Antibody Fv replacements against a DUF1918 domain-containing protein

The surface this antibody covers is a stretch of strands and connecting loops on a small DUF1918 domain-containing protein from Actinomycetota. All structures and effects on binding here are presumably reasonable estimates from a structure prediction model, and none is measured.

Target, possibly one domain of the protein: MLNNGIGAQPYAPEPMPKGTRVRVRNTLGSWAGGFEIVGVDHTGYRLRRVSDGVVLPMPIVATEVRKS

Starting Fv: VH: QVQLVQSGAEVKKPGSSVKVSCKASGGTFSNLYISWVRQAPGQGLEWMGGISPISGTTNYAQKFQGRVTITADESTSTAYMELSSLRSEDTAVYYCARDEPINDGRIYYYTGGLDIWGQGTTVTVSS VL: QSALTQPASVSASPGQSITISCTGTSSDIGLLDYVSWYQQHPGKAPKLLIFDVKRRASGVSHRFSGSKSGNTASLTISGLQAEDEADYYCSSADDDNRIVFGTGTKVTVL

Backbone model:
């Protein structure tokens, strides 16, 4: 099914796949690791903290997520 | 004022085991990561492993894999480190220390920054 | 897992500044912003000075500062004082909370 993409960002990178280990940008601009992608939607990535298995309540915008 | 209080000094023979306790007092045990670090006489710090008391998840340094067992009892706020098959080179001061997570409102994470240390437990291994 | 490399010793006169380096590899430090620094006086447990590369622990003098560039972290002590004479250790942690300590640096105040 073709999505015409009107209003979509034409150069958005392909999402990183589920299971990818990632770091999240903290409030100091540093990258905090220990997360794993469990889903993605138009607002960002849904992440699980590996140490305790907790899924974060809110998606994290893609610009604040980076592959480990 | 949170303190980590460790069990007393031990003198052990080669081939035996030692179990050191680390009791948290003056605060909560939850949401902590407890690490065990040793220091041989005149030597540097060496991480052995750690535990999340709530999840029971453990990690061990490869050097100690198979000889060290780290456990925790949340009901008594006490962590334990057991080292088996002792040798003379295991003579050291053994510390427990906590890593409190940073919560920045969206995420929380551990830094490996050990902000509270126990007083240390001297283990001497000699025949 | 190799220890992080630190100089064996550093010395300076009171009031001067020193910098202690802590060098790892891309597999040890390159993924991580989890660098910490500790001070240890003889016979005492280590004391946390810096965590998360540059965050100062509670009650630690602002004379201590931390930074990182590539695979090398640095601790700077400005306005050196006699009580700063001690052993200093860096550490890094990975995403699984495994910790590696540096080899240690003896600071002497001349």
């Amino acid at each position: 099914m073709l999505n015409n993409g009107i209003g979509a960002q034409p150069y958005a990178p392909e999402p990183m796949p589920k299971g990818t280990r990632v770091r999240v940008r903290n409030t100091l601009g540093s990258w905090a690791g220990g997360f794993e992608i469990v889903g993605v939607d138009h607002t960002g990535y849904r992440l699980r903290r590996v140490s305790d298995g907790v899924v974060l309540p809110m998606p994290i915008v893609a610009t604040e997520v980076r592959k480990s | 004022q949170v303190q980590l209080v460790q069990s007393g000094a031990e003198v052990k023979k080669p081939g035996s085991s030692v179990k050191v306790s680390c009791k948290a007092s003056g605060g909560t045990f939850s949401n902590l990561y407890i690490s065990w670090v040793r220091q041989a006489p005149g030597q540097g710090l060496e991480w052995m492993g750690g535990i999340s008391p709530i999840s029971g998840t453990t990690n061990y340094a490869q050097k100690f894999q198979g000889r060290v067992t780290i456990t925790a009892d949340e009901s008594t706020s006490t962590a334990y480190m057991e080292l088996s098959s002792l040798r003379s080179e295991d003579t050291a001061v053994y510390y427990c220390a906590r890593d409190e997570p940073i919560n920045d409102g969206r995420i929380y994470y551990y830094t490996g920054g050990l902000d509270i240390w126990g007083q240390g437990t001297t283990v001497t291994v000699s025949s | 897992q190799s220890a992080l490399t630190q100089p064996a010793s550093v010395s300076a006169s009171p009031g001067q500044s020193i910098t202690i380096s802590c060098t790892g590899t891309s597999s040890d430090i390159g993924l991580l912003d989890y660098v910490s620094w500790y001070q240890q006086h003889p016979g005492k447990a280590p004391k946390l000075l810096i965590f998360d590369v540059k965050r100062r622990a509670s009650g630690v003098s602002h004379r201590f500062s931390g930074s990182k560039s590539g695979n090398t972290a640095s601790l700077t002590i400005s306005g050196l004082q006699a009580e700063d004479e001690a052993d200093y250790y860096c550490s890094s942690a990975d995403d699984d909370n495994r910790i590696v300590f540096g080899t240690g640096t003896k600071v002497t105040v001349l």

Binder residues are marked HC (heavy chain) or LC (light chain) and numbered sequentially along each chain. Unmarked residues belong to the target. Each step is compared with the current lead, initially the starting Fv, which the model cannot place reliably on the target.

Step 1. LC L31I/L32T/R55K alters two CDR-L1 leucines and a CDR-L2 arginine, none with assignable contacts. Affinity is expected to stay about the same. The placement remains uncertain, and the starting Fv is kept.

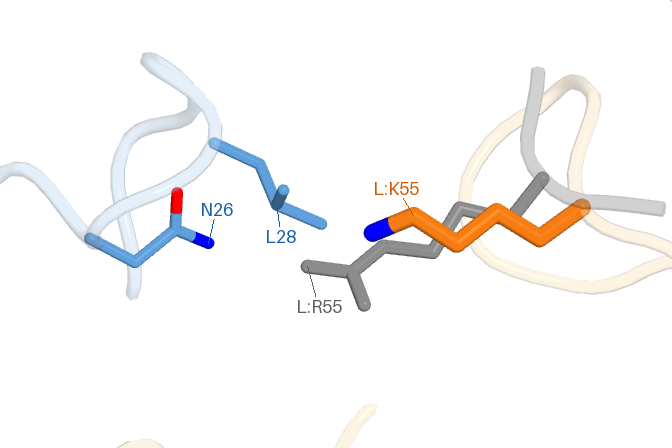
LC R55K near N26 and L28, with the old side chain gray, the new one orange and target residues blue. Here and below, any dashes link polar atoms that lie close in one sampled model; some don't hold up in repeat predictions, and the text doesn't count them.

Step 2. HC D104N removes a negative charge from CDR-H3, at a residue whose partners are unknown. This is expected to reduce affinity and is dropped. With neither version docked convincingly, contacts cannot explain the loss.

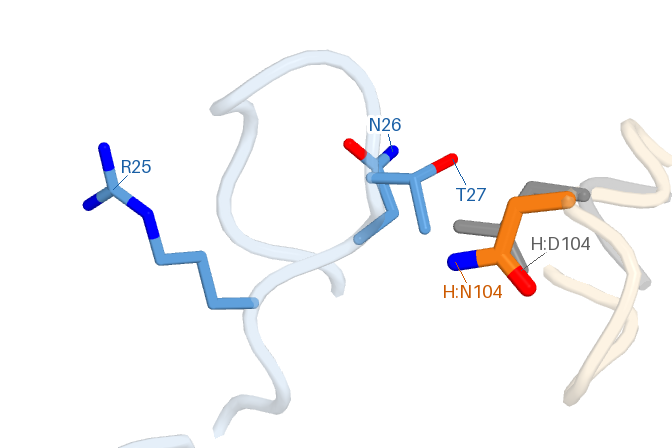
HC D104N near R25, N26 and T27.

Step 3. LC L32Y/Y34I/D52S moves an aromatic ring within CDR-L1 and removes a CDR-L2 acid. The old residues have no defined contacts. Reduced affinity is expected, so the set is discarded. The complex is still unresolved, and no one replacement can be blamed.

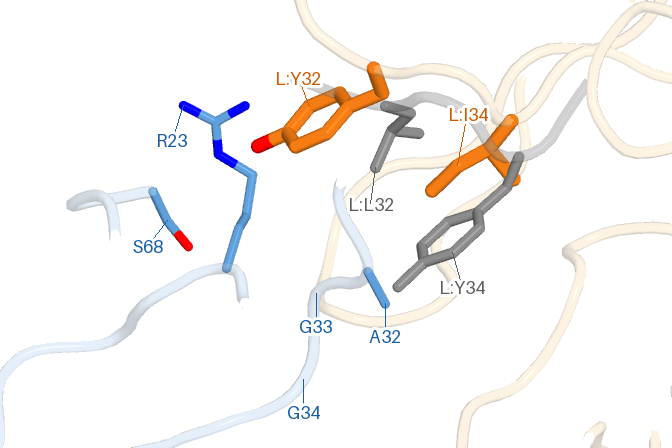
LC L32Y/Y34I near R23, A32, G33, G34 and S68.

Step 4. LC L31Q/L32D/D33W rewrites three consecutive CDR-L1 residues, again without known partners. Little change in affinity is expected. No dependable binding mode emerges, and the current lead stands.

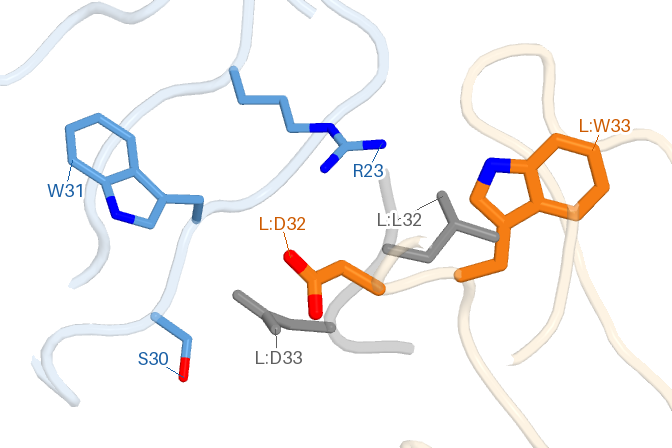
LC L32D/D33W near R23, S30 and W31.

Step 5. HC D104E/Y108S with LC N97G lengthens an acid and trims two side chains across the CDR3 loops, where contacts are undefined. The combination is expected to leave affinity essentially unchanged. Docking stays ambiguous, and nothing is carried forward.

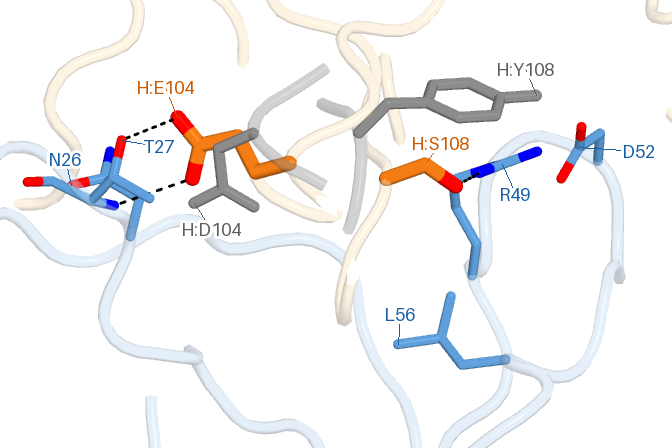
HC D104E/Y108S near N26, T27, R49, D52 and L56.

Step 6. HC Y108Q exchanges a CDR-H3 ring with no established partner for a flexible amide. The replacement is expected to enhance affinity and enters the current lead. The Fv now has a credible placement, with the HC Q108 backbone hydrogen-bonded to R49. Since that bond uses the main chain, glutamine may help indirectly, by letting the loop settle.

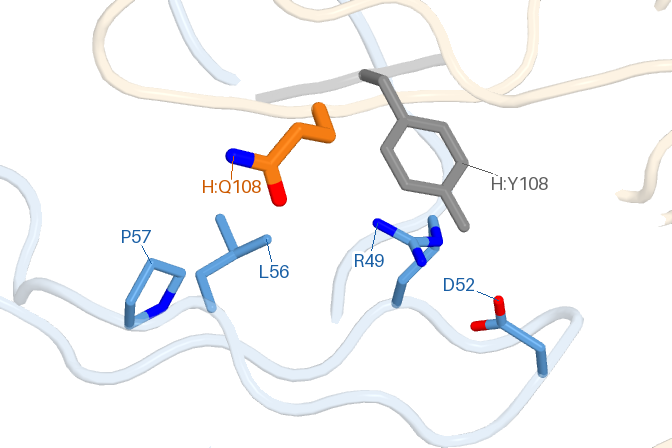
HC Y108Q near R49, D52, L56 and P57.

Step 7. HC T57V swaps a hydroxyl for a methyl in CDR-H2, where threonine grazes S51. Enhanced affinity is expected, and valine is retained. It touches S51 just as lightly, so the contacts do not account for the gain.

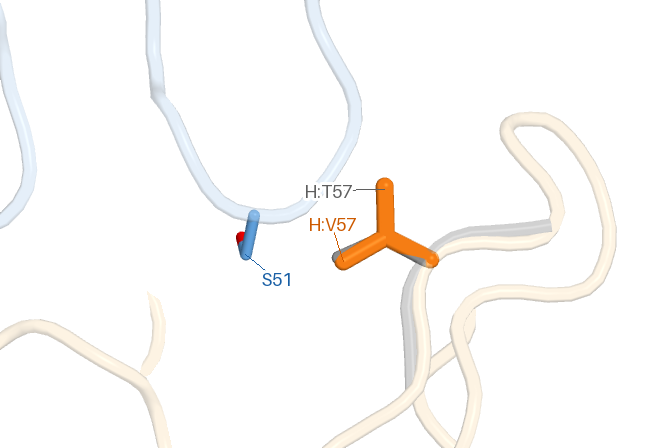
HC T57V beside S51.

Step 8. LC N97D puts a charge on a CDR-L3 residue that only brushes S51. Affinity is expected to fall sharply, and the replacement is rejected. The model can no longer position the Fv. An acid may be unwelcome so near D52, although the slight original contact offers little evidence.

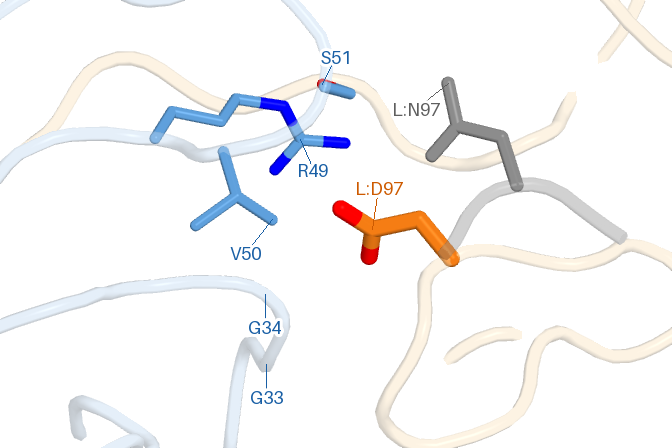
LC N97D near G33, G34, R49, V50 and S51.

Step 9. HC R106Y replaces a CDR-H3 arginine that hydrogen-bonds to the R25 backbone and lies against E64 in a salt bridge. This is expected to reduce affinity greatly, so arginine stays. The variant has no reliable placement, plausibly because tyrosine cannot supply the positive charge that pairs with E64.

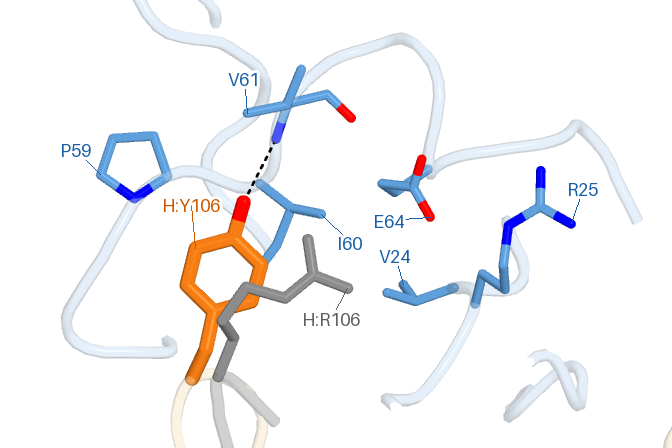
HC R106Y near V24, R25, I60 and E64.

Step 10. HC I107F is combined with LC D28N/Y34A. In CDR-H3, HC I107 rests on V24, N26 and L56. In CDR-L1, LC D28 has no lasting contact and LC Y34 hydrogen-bonds to the G33 backbone. Together they are expected to enhance affinity greatly, and all three join the current lead. HC F107 keeps the isoleucine's partners and adds R25, A32 and F35, while LC N28 remains unengaged and LC A34 skims W31. HC Y33 and V57 settle against S51, and HC S55 shifts its hydrogen bond from the backbone of S51 to that of D52. HC P101 leaves R49, and HC Y109 stops nestling against N26. Fuller coverage of a largely hydrophobic patch is a plausible reason for the gain, but no replacement is tested alone.

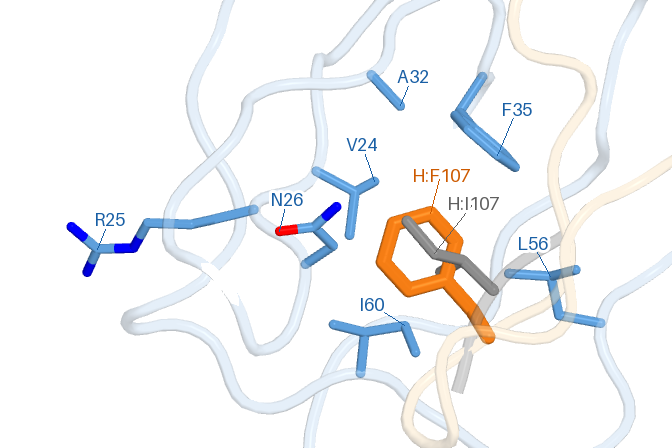
HC I107F among V24, R25, N26, A32, F35, L56 and I60.

Step 11. HC Q108Y restores the starting tyrosine where the glutamine's backbone bonds to R49. A large reduction in affinity is expected, and glutamine is kept. The R49 bond survives, but HC D104 loses its backbone hydrogen bond to T27, and HC R106 loses both its bond to the N26 backbone and its contact with T27. As in step 6, this position seems to influence how the rest of CDR-H3 sits.

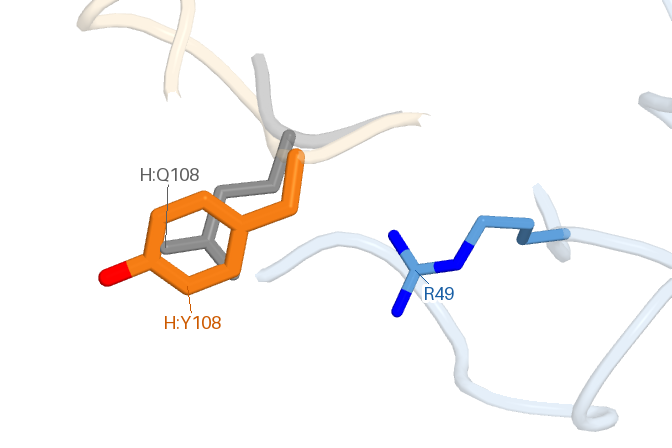
HC Q108Y beside R49.

Step 12. LC L31W enlarges a residue that leans on R23 and bonds to it through the main chain. The replacement is expected to reduce affinity and is not adopted. Tryptophan keeps both interactions and reaches S68, but the backbone hydrogen bond between LC D95 and G34 disappears. The extra bulk may displace neighboring CDR-L3.

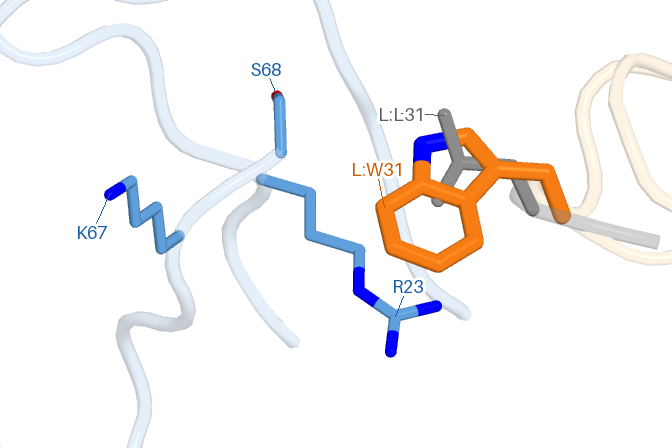
LC L31W near R23, K67 and S68.

Step 13. LC D95L replaces a CDR-L3 aspartate that forms a salt bridge with R21 and hydrogen-bonds, through side chain or backbone, to R21, G34 and S68. Affinity is expected to drop steeply, so the current lead holds. Leucine lies against V22 and R23, retaining only the backbone-to-backbone bond with G34. The Fv shifts, and HC R106 loses its N26 bond and its close fit with I60 and E64. Nonpolar contact apparently cannot substitute for this polar network.

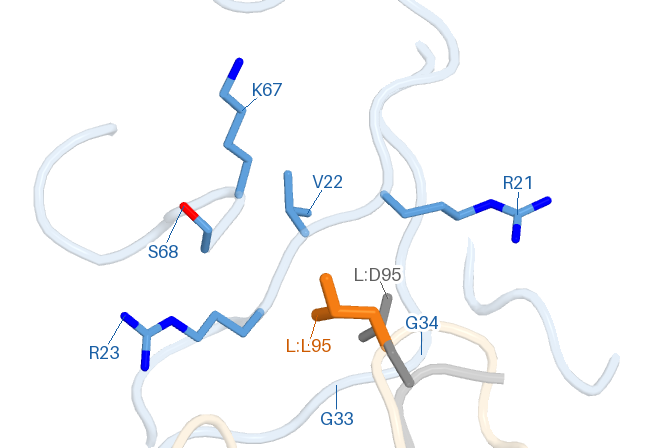
LC D95L near R21, V22, R23, G34 and S68.

Step 14. HC V57S/F107L comes with LC R55F. Beforehand, HC V57 contacts S51 and D52, HC F107 covers the patch around V24 and F35, and LC R55 rests on L28. The set is expected to reduce affinity substantially and is dropped. LC F55 still meets L28, but HC S57 hardly reaches its partners, and HC L107 gives up R25, A32 and L56. HC Y33 leaves S51, and HC D104 loses its N26 contact and backbone bond to T27. Smaller HC side chains may underfill both sites, though the effects cannot be separated.

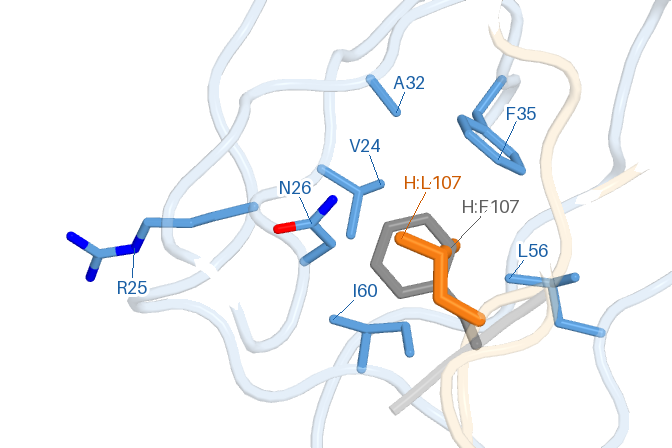
HC F107L among V24, R25, N26, A32, F35 and L56.

Step 15. HC V57I/F107Y revisits the same two HC sites, together with LC L32H, where leucine sits against R23 and G33. Much lower affinity is expected, and none is kept. HC I57 contacts D52 but loses S51. HC Y107 hydrogen-bonds to the backbone of V24, R25 and N26 and trades A32 for I60, while LC H32 makes only glancing contacts. HC D104 loses its backbone bond to T27, and HC R106 loosens from I60 and E64. The new bonds evidently do not compensate, but any of the three replacements could be responsible.

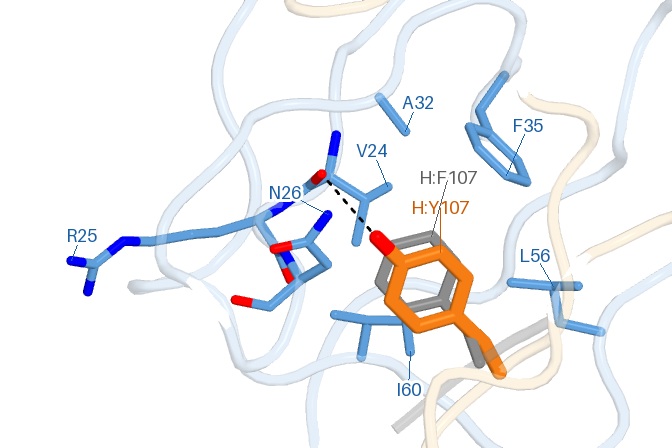
HC F107Y among V24, R25, N26, F35, L56 and I60.

Step 16. HC R106H/Y110E is paired with LC N97W. HC R106 bonds to the R25 and N26 backbone, contacts T27 and I60, and pairs with E64. HC Y110 lies along R49 and hydrogen-bonds to D52, and LC N97 touches S51. The trio is expected to reduce affinity severely and is rejected. The placement becomes unreliable. Histidine's shorter reach and weak charge would fit step 9, but an acid facing D52 or the bulky tryptophan could also contribute.

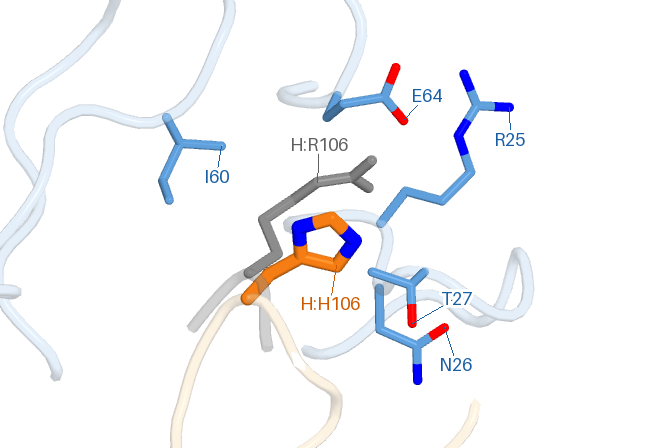
HC R106H, overlaid on the current lead's pose, near R25, N26, T27, I60 and E64.

Step 17. LC L32S shrinks the leucine resting on R23 and G33. On its own, this is expected to reduce affinity greatly, so leucine remains. Serine holds no lasting contact. LC D95 gains a salt bridge with R23, but HC D104 loses its backbone bond to T27, and HC R106 loses its N26 bond and I60 contact. The leucine probably braces the docked Fv, a role that the unplaced designs of steps 1, 3 and 4 could not reveal.

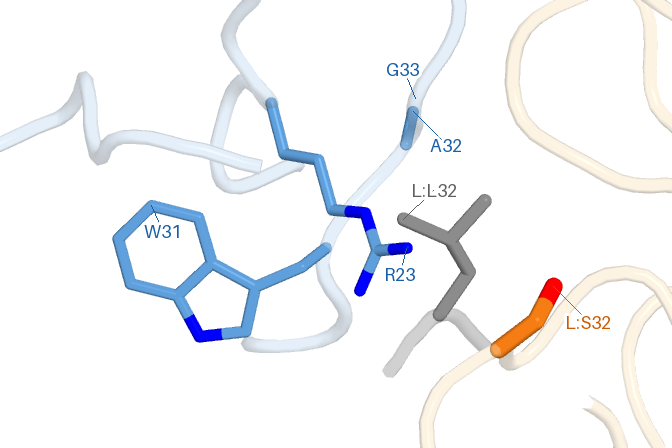
LC L32S near R23, W31, A32 and G33.

Step 18. HC S55H changes a CDR-H2 serine that touches D52 and hydrogen-bonds to its backbone. Affinity is expected to be about the same, and serine is kept. Histidine loses the bond but contacts both D52 and V54, perhaps an even trade.

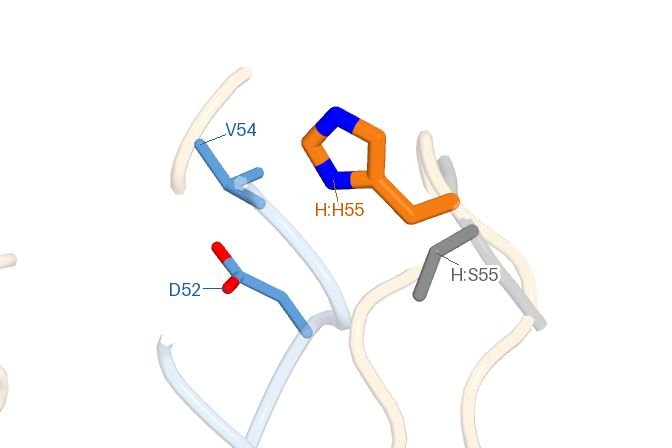
HC S55H beside D52 and V54.

The best design is the lead from step 10, carrying HC T57V/I107F/Y108Q and LC D28N/Y34A. It has a confidently modelled interface and is expected to have much higher affinity than the starting Fv.

Final Fv: VH: QVQLVQSGAEVKKPGSSVKVSCKASGGTFSNLYISWVRQAPGQGLEWMGGISPISGVTNYAQKFQGRVTITADESTSTAYMELSSLRSEDTAVYYCARDEPINDGRFQYYTGGLDIWGQGTTVTVSS VL: QSALTQPASVSASPGQSITISCTGTSSNIGLLDAVSWYQQHPGKAPKLLIFDVKRRASGVSHRFSGSKSGNTASLTISGLQAEDEADYYCSSADDDNRIVFGTGTKVTVL

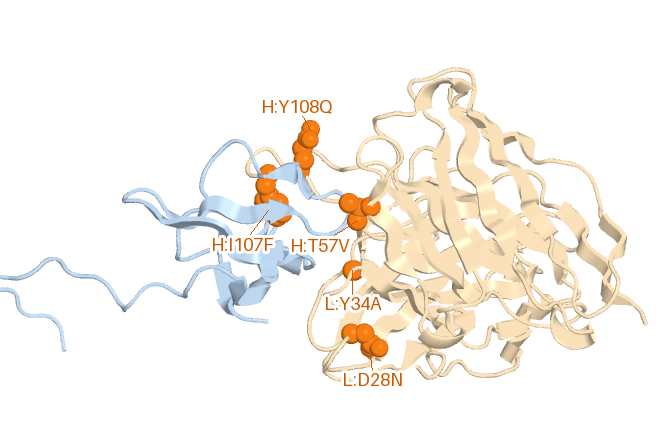
The final complex, with the target pale blue, the binder pale orange and side chains that differ from the start as orange spheres.

For this target, the predictions favor a CDR-H3 that combines charge pairing with hydrophobic cover: arginine at HC 106 for E64 and the R25 and N26 backbone, and phenylalanine at HC 107 over V24, A32, F35 and L56, although the ring's benefit is never isolated. Glutamine is preferred at HC 108. In the model, HC D104 bonds to T27, HC Y109 to N26 and HC Y110 to D52, while valine at HC 57 suits the edge by S51 and D52. On the light chain, the predictions favor aspartate at LC 95 for R21, G34 and S68, and leucines at LC 31 and 32 against R23.

They disfavor removing the charge at HC 104, HC 106 or LC 95, tyrosine at HC 108, an acid at LC 97, tryptophan at LC 31 and serine at LC 32. HC 55 appears more forgiving. Elsewhere, a new local contact often accompanies lower predicted affinity when established contacts in other loops are lost.